# Editing a minibinder against a bacterial VOC domain-containing protein

The target is a VOC domain-containing protein from bacteria.

Target sequence: MKRQDDQPPQATSGWGWRYHHTGIPTRQKRNGERYLPEFKMYVSGFPESPYGIEWMRFEPGSPISELVQTVPHLAFEVDDLDGALEGKQILTAPCSPSSGVTVAMIIDNGCPIELLEFKRSD

Starting binder: SVQAELDRRIDALAEEYARADLTWDEKQNAKYVLETLRRLLRGEIRSAERRERLIRILRHALEYMDPDIGRVLGELYDEVVAEVRRQAQ

In silico complex, binder last:
């Protein structure tokens, strides 16, 4: 029987999406956490990770989706967010949490997938 | 005019949902739908291909919203899309 995981996933091999990070929820406090007050969450690890691992710890009352608080998510950079969203189950519609980036979340196979579009020259 | 009436309805719903007791995702999703409908209605999306993609994206976003919000926004969506397409003829 041929291994089914020998084939690269379509997003990176066929659609031109580029891996950006993996967000992993944790209840464990970690050294070097940065607090995001608007989301009542702590983030850590990403600046030091060559593999893009970002740990997320949420306070009670965080406004972030329960799915994102409990299931790891994959994040991809995309060149055309509108095109990437077509036909997808949208969890969080596009928003710009900071200048120069637009972010959306979709759901695939029960997993949240983050899509990032960084502003390019017109 | 139809455009002016639809624009007022978009503004009214945007104000209502901004104040509502909704989750952050629900507020963001409603905001996105209403802001995108407003941009479409005002002719700010000049590419016909991009307009049609946004119309399809909005339909999918509405499918996954709270049913009551999705129904209200869906009725407005139908009227806005009809007006946008009428203006493009």
């Amino acid at each position: 029987m041929k291994r089914q995981d020998d084939q690269p996933p379509q997003a990176t091999s066929g659609w031109g999406w580029r891996y950006h990070h993996t967000g992993i929820p944790t209840r464990q406090k970690r050294n070097g956490e940065r607090y995001l007050p608007e989301f009542k969450m702590y983030v850590s690890g990403f600046p030091e990770s060559p593999y893009g691992i970002e740990w997320m710890r949420f306070e009670p009352g965080s406004p972030i989706s329960e799915l994102v608080q409990t299931v790891p998510h994959l994040a991809f950079e995309v060149d055309d967010l509108d095109g990437a969203l077509e036909g997808k189950q949208i969890l969080t519609a596009p928003c710009s949490p900071s200048s120069g980036v637009t972010v959306a979340m979709i759901i695939d196979n029960g997993c949240p997938i983050e899509l990032l579009e960084f502003k390019r020259s017109d | 005019s139809v455009q002016a009436e639809l624009d007022r309805r978009i503004d009214a719903l945007a104000e209502e949902y901004a104040r509502a007791d909704l989750t952050w995702d629900e507020k963001q999703n409603a905001k996105y739908v209403l802001e995108t409908l407003r941009r479409l209605l005002r002719g700010e999306i000049r590419s016909a291909e991009r307009r049609e993609r946004l119309i399809r994206i909005l339909r999918h976003a509405l499918e996954y919203m709270d049913p009551d919000i999705g129904r209200v926004l869906g009725e407005l969506y139908d009227e806005v899309v009809a007006e946008v397409r009428r203006q493009a003829q």

All structures and outcomes here are computed predictions, judged at the binding interface rather than measured.

## The binder's helices 2 and 3

Is it correct to say that W24F is predicted to outperform the starting design in binding? It is, and the variant becomes the template, the design on which the next step builds. In helix 2, the binder's Trp24 lies against the target's Phe39, Pro63, Thr92 and Cys95, whereas Phe24 rests on Pro63 alone. The smaller ring may sit more comfortably against these loops, though the contacts themselves do not explain the gain.

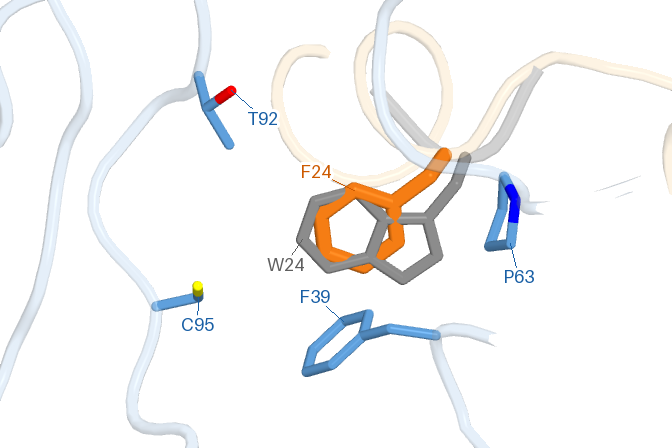
W24F beside target Phe39, Pro63, Thr92 and Cys95, with the old side chain gray, the new one orange and target residues blue. Each close-up shows one of several predicted models, with close polar atoms joined by dashes; a bond that most other predictions lack is treated as absent in the text.

Could you tell me whether Y32W, I57V and D78R together improve predicted affinity? Yes, it improves, and all three join the template. Trp32 in helix 2 keeps the tyrosine's contacts with target Ala93 and Pro94 while offering a broader ring. In helix 3, Val57 stays against target Leu85 and Glu86 but gives up the isoleucine's contact with Asp82. Position 78, in helix 4, has no lasting contact either way. A better nonpolar fit is plausible, but no single edit can take the credit.

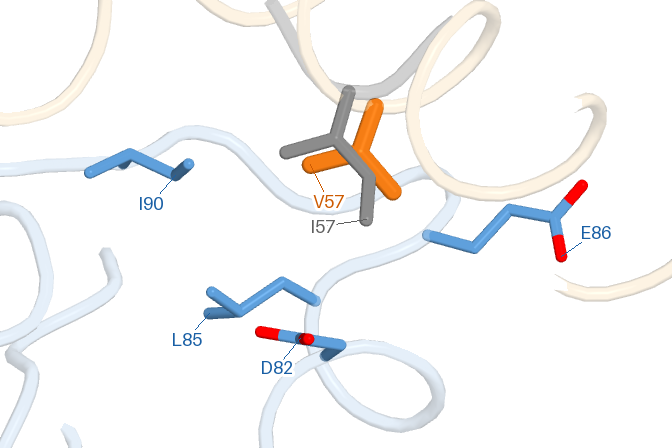
I57V with target Asp82, Leu85, Glu86 and Ile90.

True or false: a variant with D25Y, R56N and V57H would be predicted to outperform the template? False, it fares far worse and is set aside. In the template, Asp25 hydrogen-bonds to target Thr92, Arg56 forms a salt bridge with target Glu86, and Val57 leans on target Leu85 and Glu86. The variant cannot be placed reliably on the target, perhaps because it disturbs all these interactions at once.

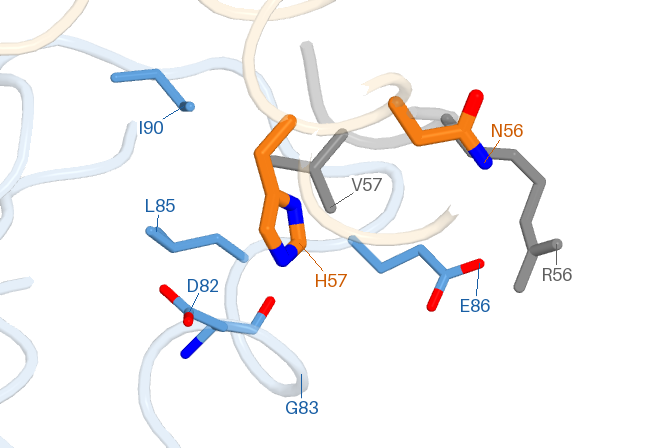
V57H and R56N with target Asp82, Gly83, Leu85, Glu86 and Ile90.

Would you expect R56Y to loosen the binder's hold? Yes, the predicted hold loosens greatly, so Arg56 stays. Tyrosine still touches the target's Glu86, but a neutral ring cannot form the arginine's salt bridge. The binder's His60 also loses contact with target Lys88. Position 56 seems to need a positive charge more than it needs bulk.

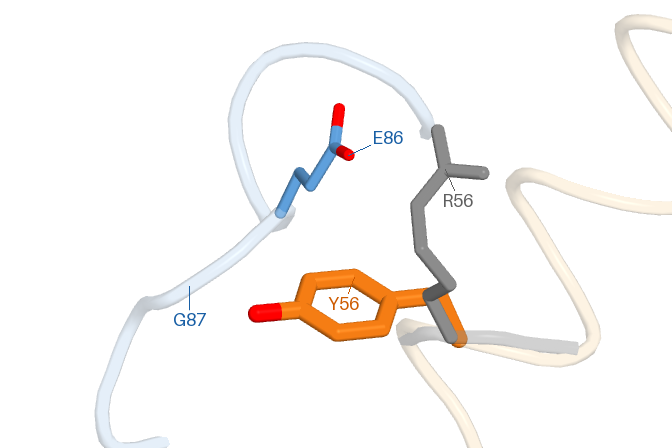
R56Y with target Glu86 and Gly87.

## The Thr92 contact and the surrounding scaffold

Does E16R gain or lose predicted affinity compared with the template? Neither, it is about the same, and the edit is not kept. Position 16 sits in the binder's helix 1, where neither side chain makes lasting contact with the target, which probably explains why reversing the charge matters so little.

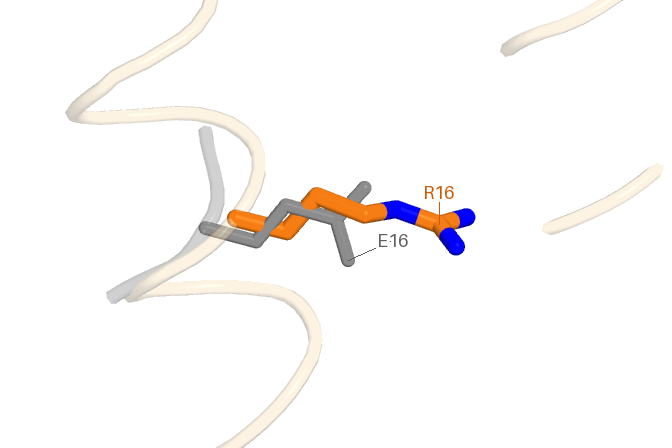
E16R, with no target residue near enough to draw.

Does D25E cost us anything in predicted binding? Yes, a great deal, and the template keeps Asp25. Glutamate has the same charge but is one methylene longer. It still touches target Thr92, yet its hydrogen bond moves to the backbone of target Ser65, and binder His60 again parts from target Lys88. Aspartate's shorter reach appears to be what suits Thr92.

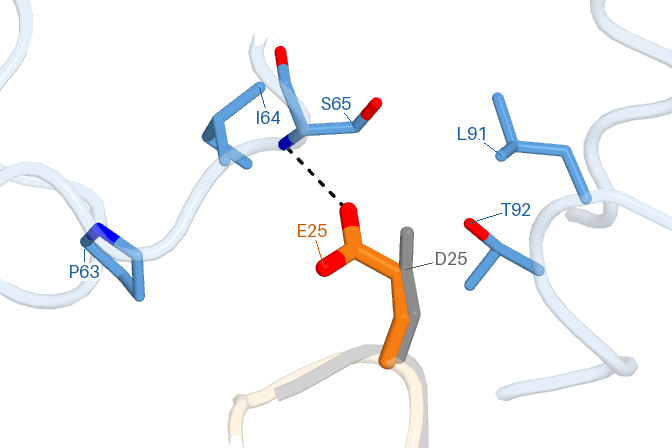
D25E with target Pro63, Ile64, Ser65, Leu91 and Thr92.

Is it fair to say that R59E, G70A and E75R together beat the template in modelled binding? No, performance is on par, and the template stands. None of these positions, in helices 3 and 4, engages the target before or after. The contact between binder His60 and target Lys88 disappears here too, so its loss alone is unlikely to explain the drops with R56Y and D25E.

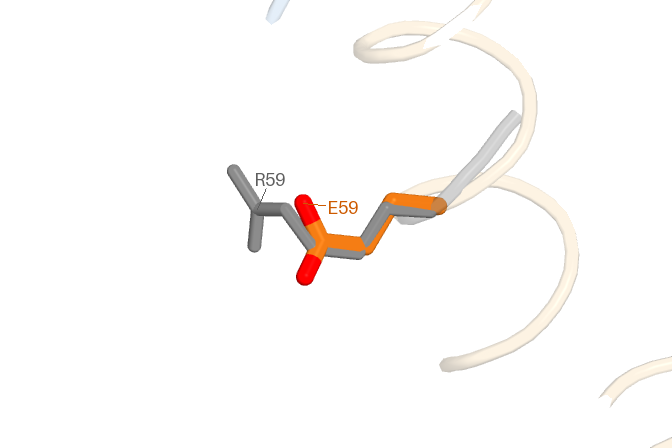
R59E, with no target residue close enough to show.

Can you say whether F24W, Y64N and E75P improve predicted affinity? No, it drops sharply, and the edits are discarded. Trp24 adds target Thr92 to the Phe39 and Pro63 that Phe24 touches in this template, while binder Asp25 stops nestling against Thr92. Asn64 loses the tyrosine's contact with target Gln89. Pro75 makes no steady contact, but proline lacks a backbone NH and may disrupt helix 4. Any of the three could contribute.

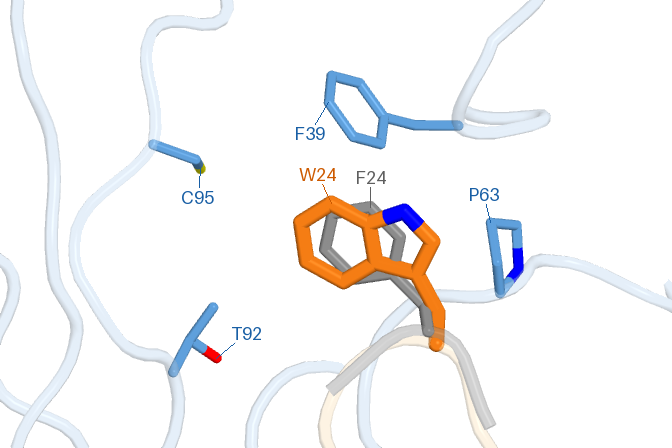
F24W with target Phe39, Pro63, Thr92 and Cys95.

True or false: E26Q, V33F and E75R would give better predicted binding than the template? True, and all three are carried forward. Positions 26 and 33 in helix 2 and 75 in helix 4 have no steady target contact in either design, but the binder's Trp32 now reaches target Ile90. The edits may act indirectly by adjusting how helix 2 sits, although this step cannot show which one matters.

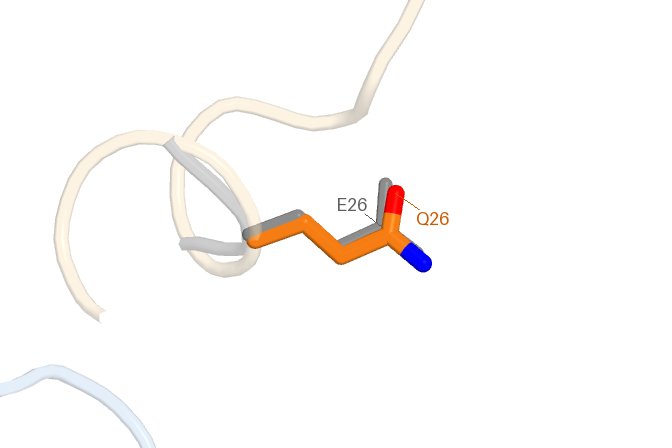
E26Q, with no target residue within drawing range.

Would you expect V81A to weaken the binder's grip? No, the modelled grip is essentially unchanged, and Val81 remains. This helix 4 position stays clear of the target with either side chain. The binder's Arg53 loses its contact with target Gly83, at no evident cost.

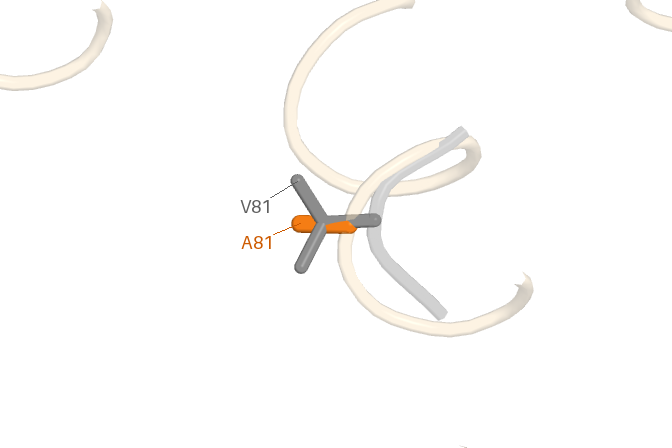
V81A, with no target residue near enough to appear.

## The target's stretch from Asp80 to Cys95

Does a variant with R53M, A61S and V80A gain or lose predicted affinity? It gains, and becomes the template. In helix 3, Arg53 forms a salt bridge with target Asp80 and touches Gly83 and Glu86, whereas Met53 lies against target Asp82 and Gly83. Binder position 61 only grazes target Ile90 before and after, and binder position 80 has no steady contact.

Elsewhere, binder Gln28 picks up target Thr92, Trp32 trades target Ile90 for Leu85, and Asn29 sits less snugly on target Ala93. The interface may be settling into a better fit, with the credit unassigned among the edits. Evidently a design can give up a salt bridge and still improve.

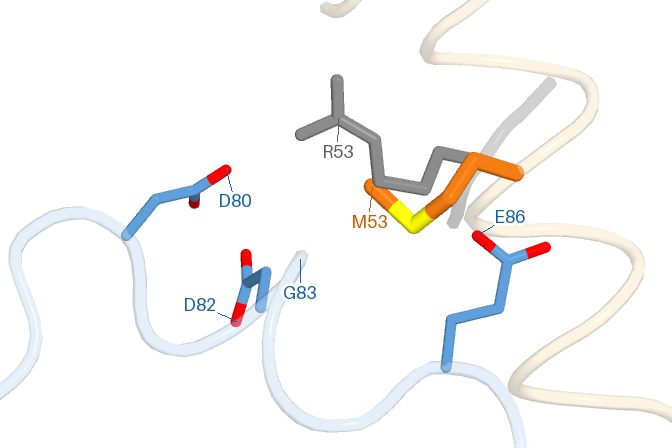
R53M with target Asp80, Asp82, Gly83 and Glu86.

Do D25W, R50H and Y64T cost anything in predicted binding? Yes, the loss is large, and none is kept. They replace the side chains that hydrogen-bond to target Thr92, pair with target Asp80 and rest on target Gln89, respectively. No dependable bound arrangement emerges, so the new contacts are unknown. The result fits a need for aspartate at position 25 without isolating it.

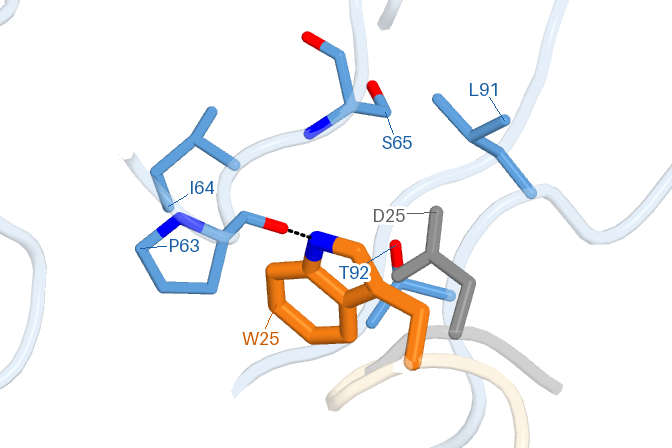
D25W with target Pro63, Ile64, Ser65, Leu91 and Thr92.

Is it correct that F24H, W32I and M53R are predicted to outperform the template? No, they fall far short, and the template is unchanged. His24 puts a more polar ring where phenylalanine meets target Pro63, and Ile32 removes the broad ring covering target Leu85, Ala93 and Pro94. The variant's placement is too uncertain to read contacts from. Since earlier templates accommodate Arg53, suspicion falls more on the other two edits.

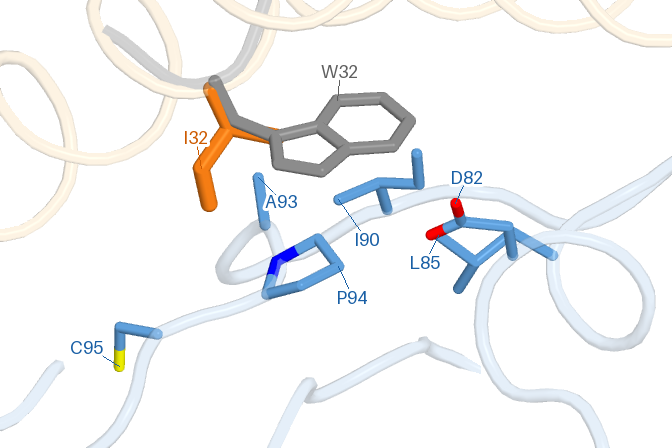
W32I, overlaid on the earlier design's pose, with target Asp82, Leu85, Ile90, Ala93, Pro94 and Cys95.

Would you tell me whether Q28R, N29M and L54I raise the computed affinity? No, it falls steeply, and the edits are dropped. The binder's Asn29 hydrogen-bonds to the backbone of target Leu91 and Ala93, while Met29 simply touches Ile90. Arg28 keeps the glutamine's bond to the target's Pro94 backbone and its contact with Cys95 but loses Thr92, and Ile54 only brushes target Asp82, where leucine sits firmly.

Around them, Asp82 swaps binder Arg39 for Arg50 as its partner, Trp32 shifts from target Leu85 to Ile90, and Tyr64 gains a hydrogen bond to the target's Lys88 backbone. Losing the Asn29 bonds is a plausible cause of the drop, though it is not tested alone.

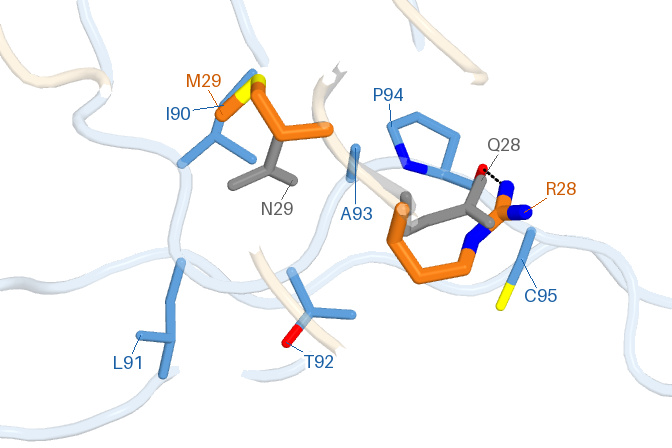
Q28R and N29M with the target loop from Ile90 to Cys95.

True or false: F24R, H60F and Y64F would surpass the template in predicted binding? False, the variant does far worse and is not adopted. Arg24 still meets target Pro63 and Phe64 still meets target Gln89, while Phe60 keeps target Lys88 but loses Gly87. Such small contact changes hardly explain the result. A charge beside nonpolar Pro63, or the loss of polar groups at binder positions 60 and 64, may be unfavorable.

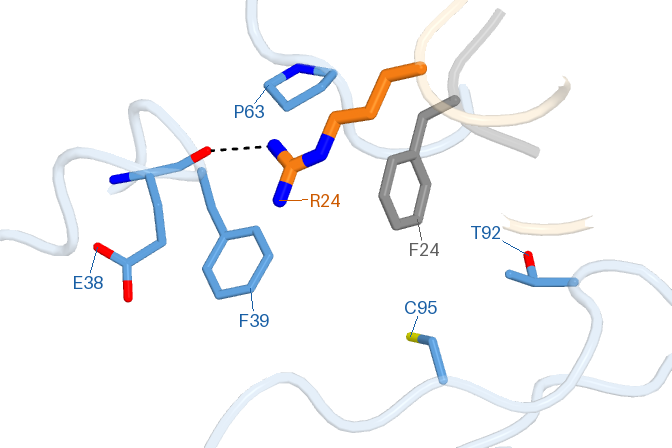
F24R with target Glu38, Phe39, Pro63, Thr92 and Cys95.

Would you expect D25E, N29L and R39A to loosen the hold on the target? Yes, it is predicted to loosen greatly, so the template stays. Glu25 again bonds to the target's Ser65 backbone in place of Thr92. Leu29 touches target Ala93 but cannot make asparagine's hydrogen bonds, and Ala39 loses the salt bridge to target Asp82.

Neighboring contacts shift too: binder Trp32 gains a hydrogen bond to target Asp82, while Met53 leaves Asp82 and Val57 leaves target Leu85. D25E is very costly by itself in an earlier step, so the share of the other edits is unclear.

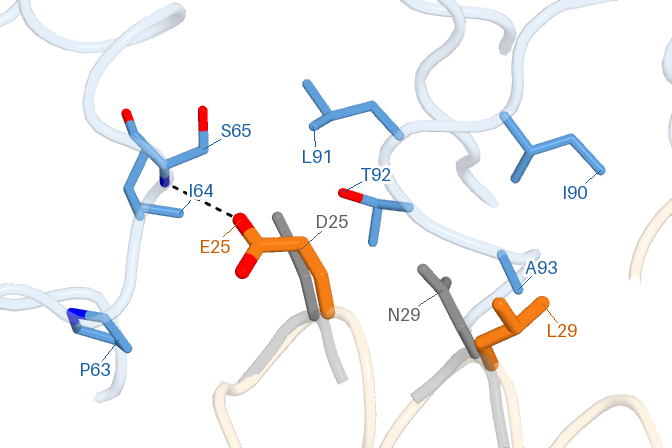
D25E and N29L with target Pro63 to Ser65 and Ile90 to Ala93.

## The whole interface

The best design is the template formed at the step with R53M, A61S and V80A, which also carries W24F, E26Q, Y32W, V33F, I57V, E75R and D78R. It is predicted to bind far better than the starting design, and its interface is modelled with confidence.

Final binder: SVQAELDRRIDALAEEYARADLTFDQKQNAKWFLETLRRLLRGEIRSAERREMLIRVLRHSLEYMDPDIGRVLGRLYREAVAEVRRQAQ

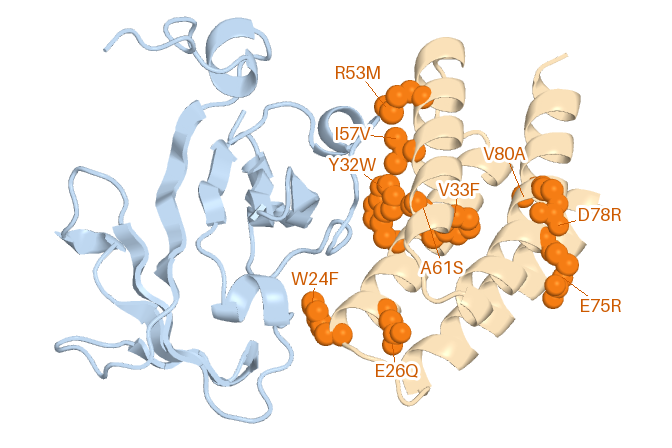
The final complex, with the target pale blue, the binder pale orange and side chains that differ from the start as orange spheres.

On the binder's helix 2, the predictions favor aromatic rings flanking well-placed polar groups. Phenylalanine is preferred to tryptophan at position 24, against target Pro63, and Trp32 covers target Leu85, Ala93 and Pro94. Between them, the short Asp25 bonds to target Thr92, and the amides of Gln28 and Asn29 bond to the backbone of the same loop.

Toward the target's acidic Asp80, Asp82 and Glu86, the favored design presents Arg50, Arg39 and Arg56, respectively, with the clearest evidence for Arg56. Its nonpolar Met53, Leu54 and Val57 cover the target between Asp82 and Glu86, and its His60 and Tyr64 lie along Gly87 to Gln89.

The predictions argue most directly against lengthening Asp25 or trading Arg56 for a neutral ring. On the weaker evidence of combined edits, they also disfavor polar or charged side chains at binder position 24, nonpolar ones at 29, removing the rings at 32 and 64, and proline within helix 4.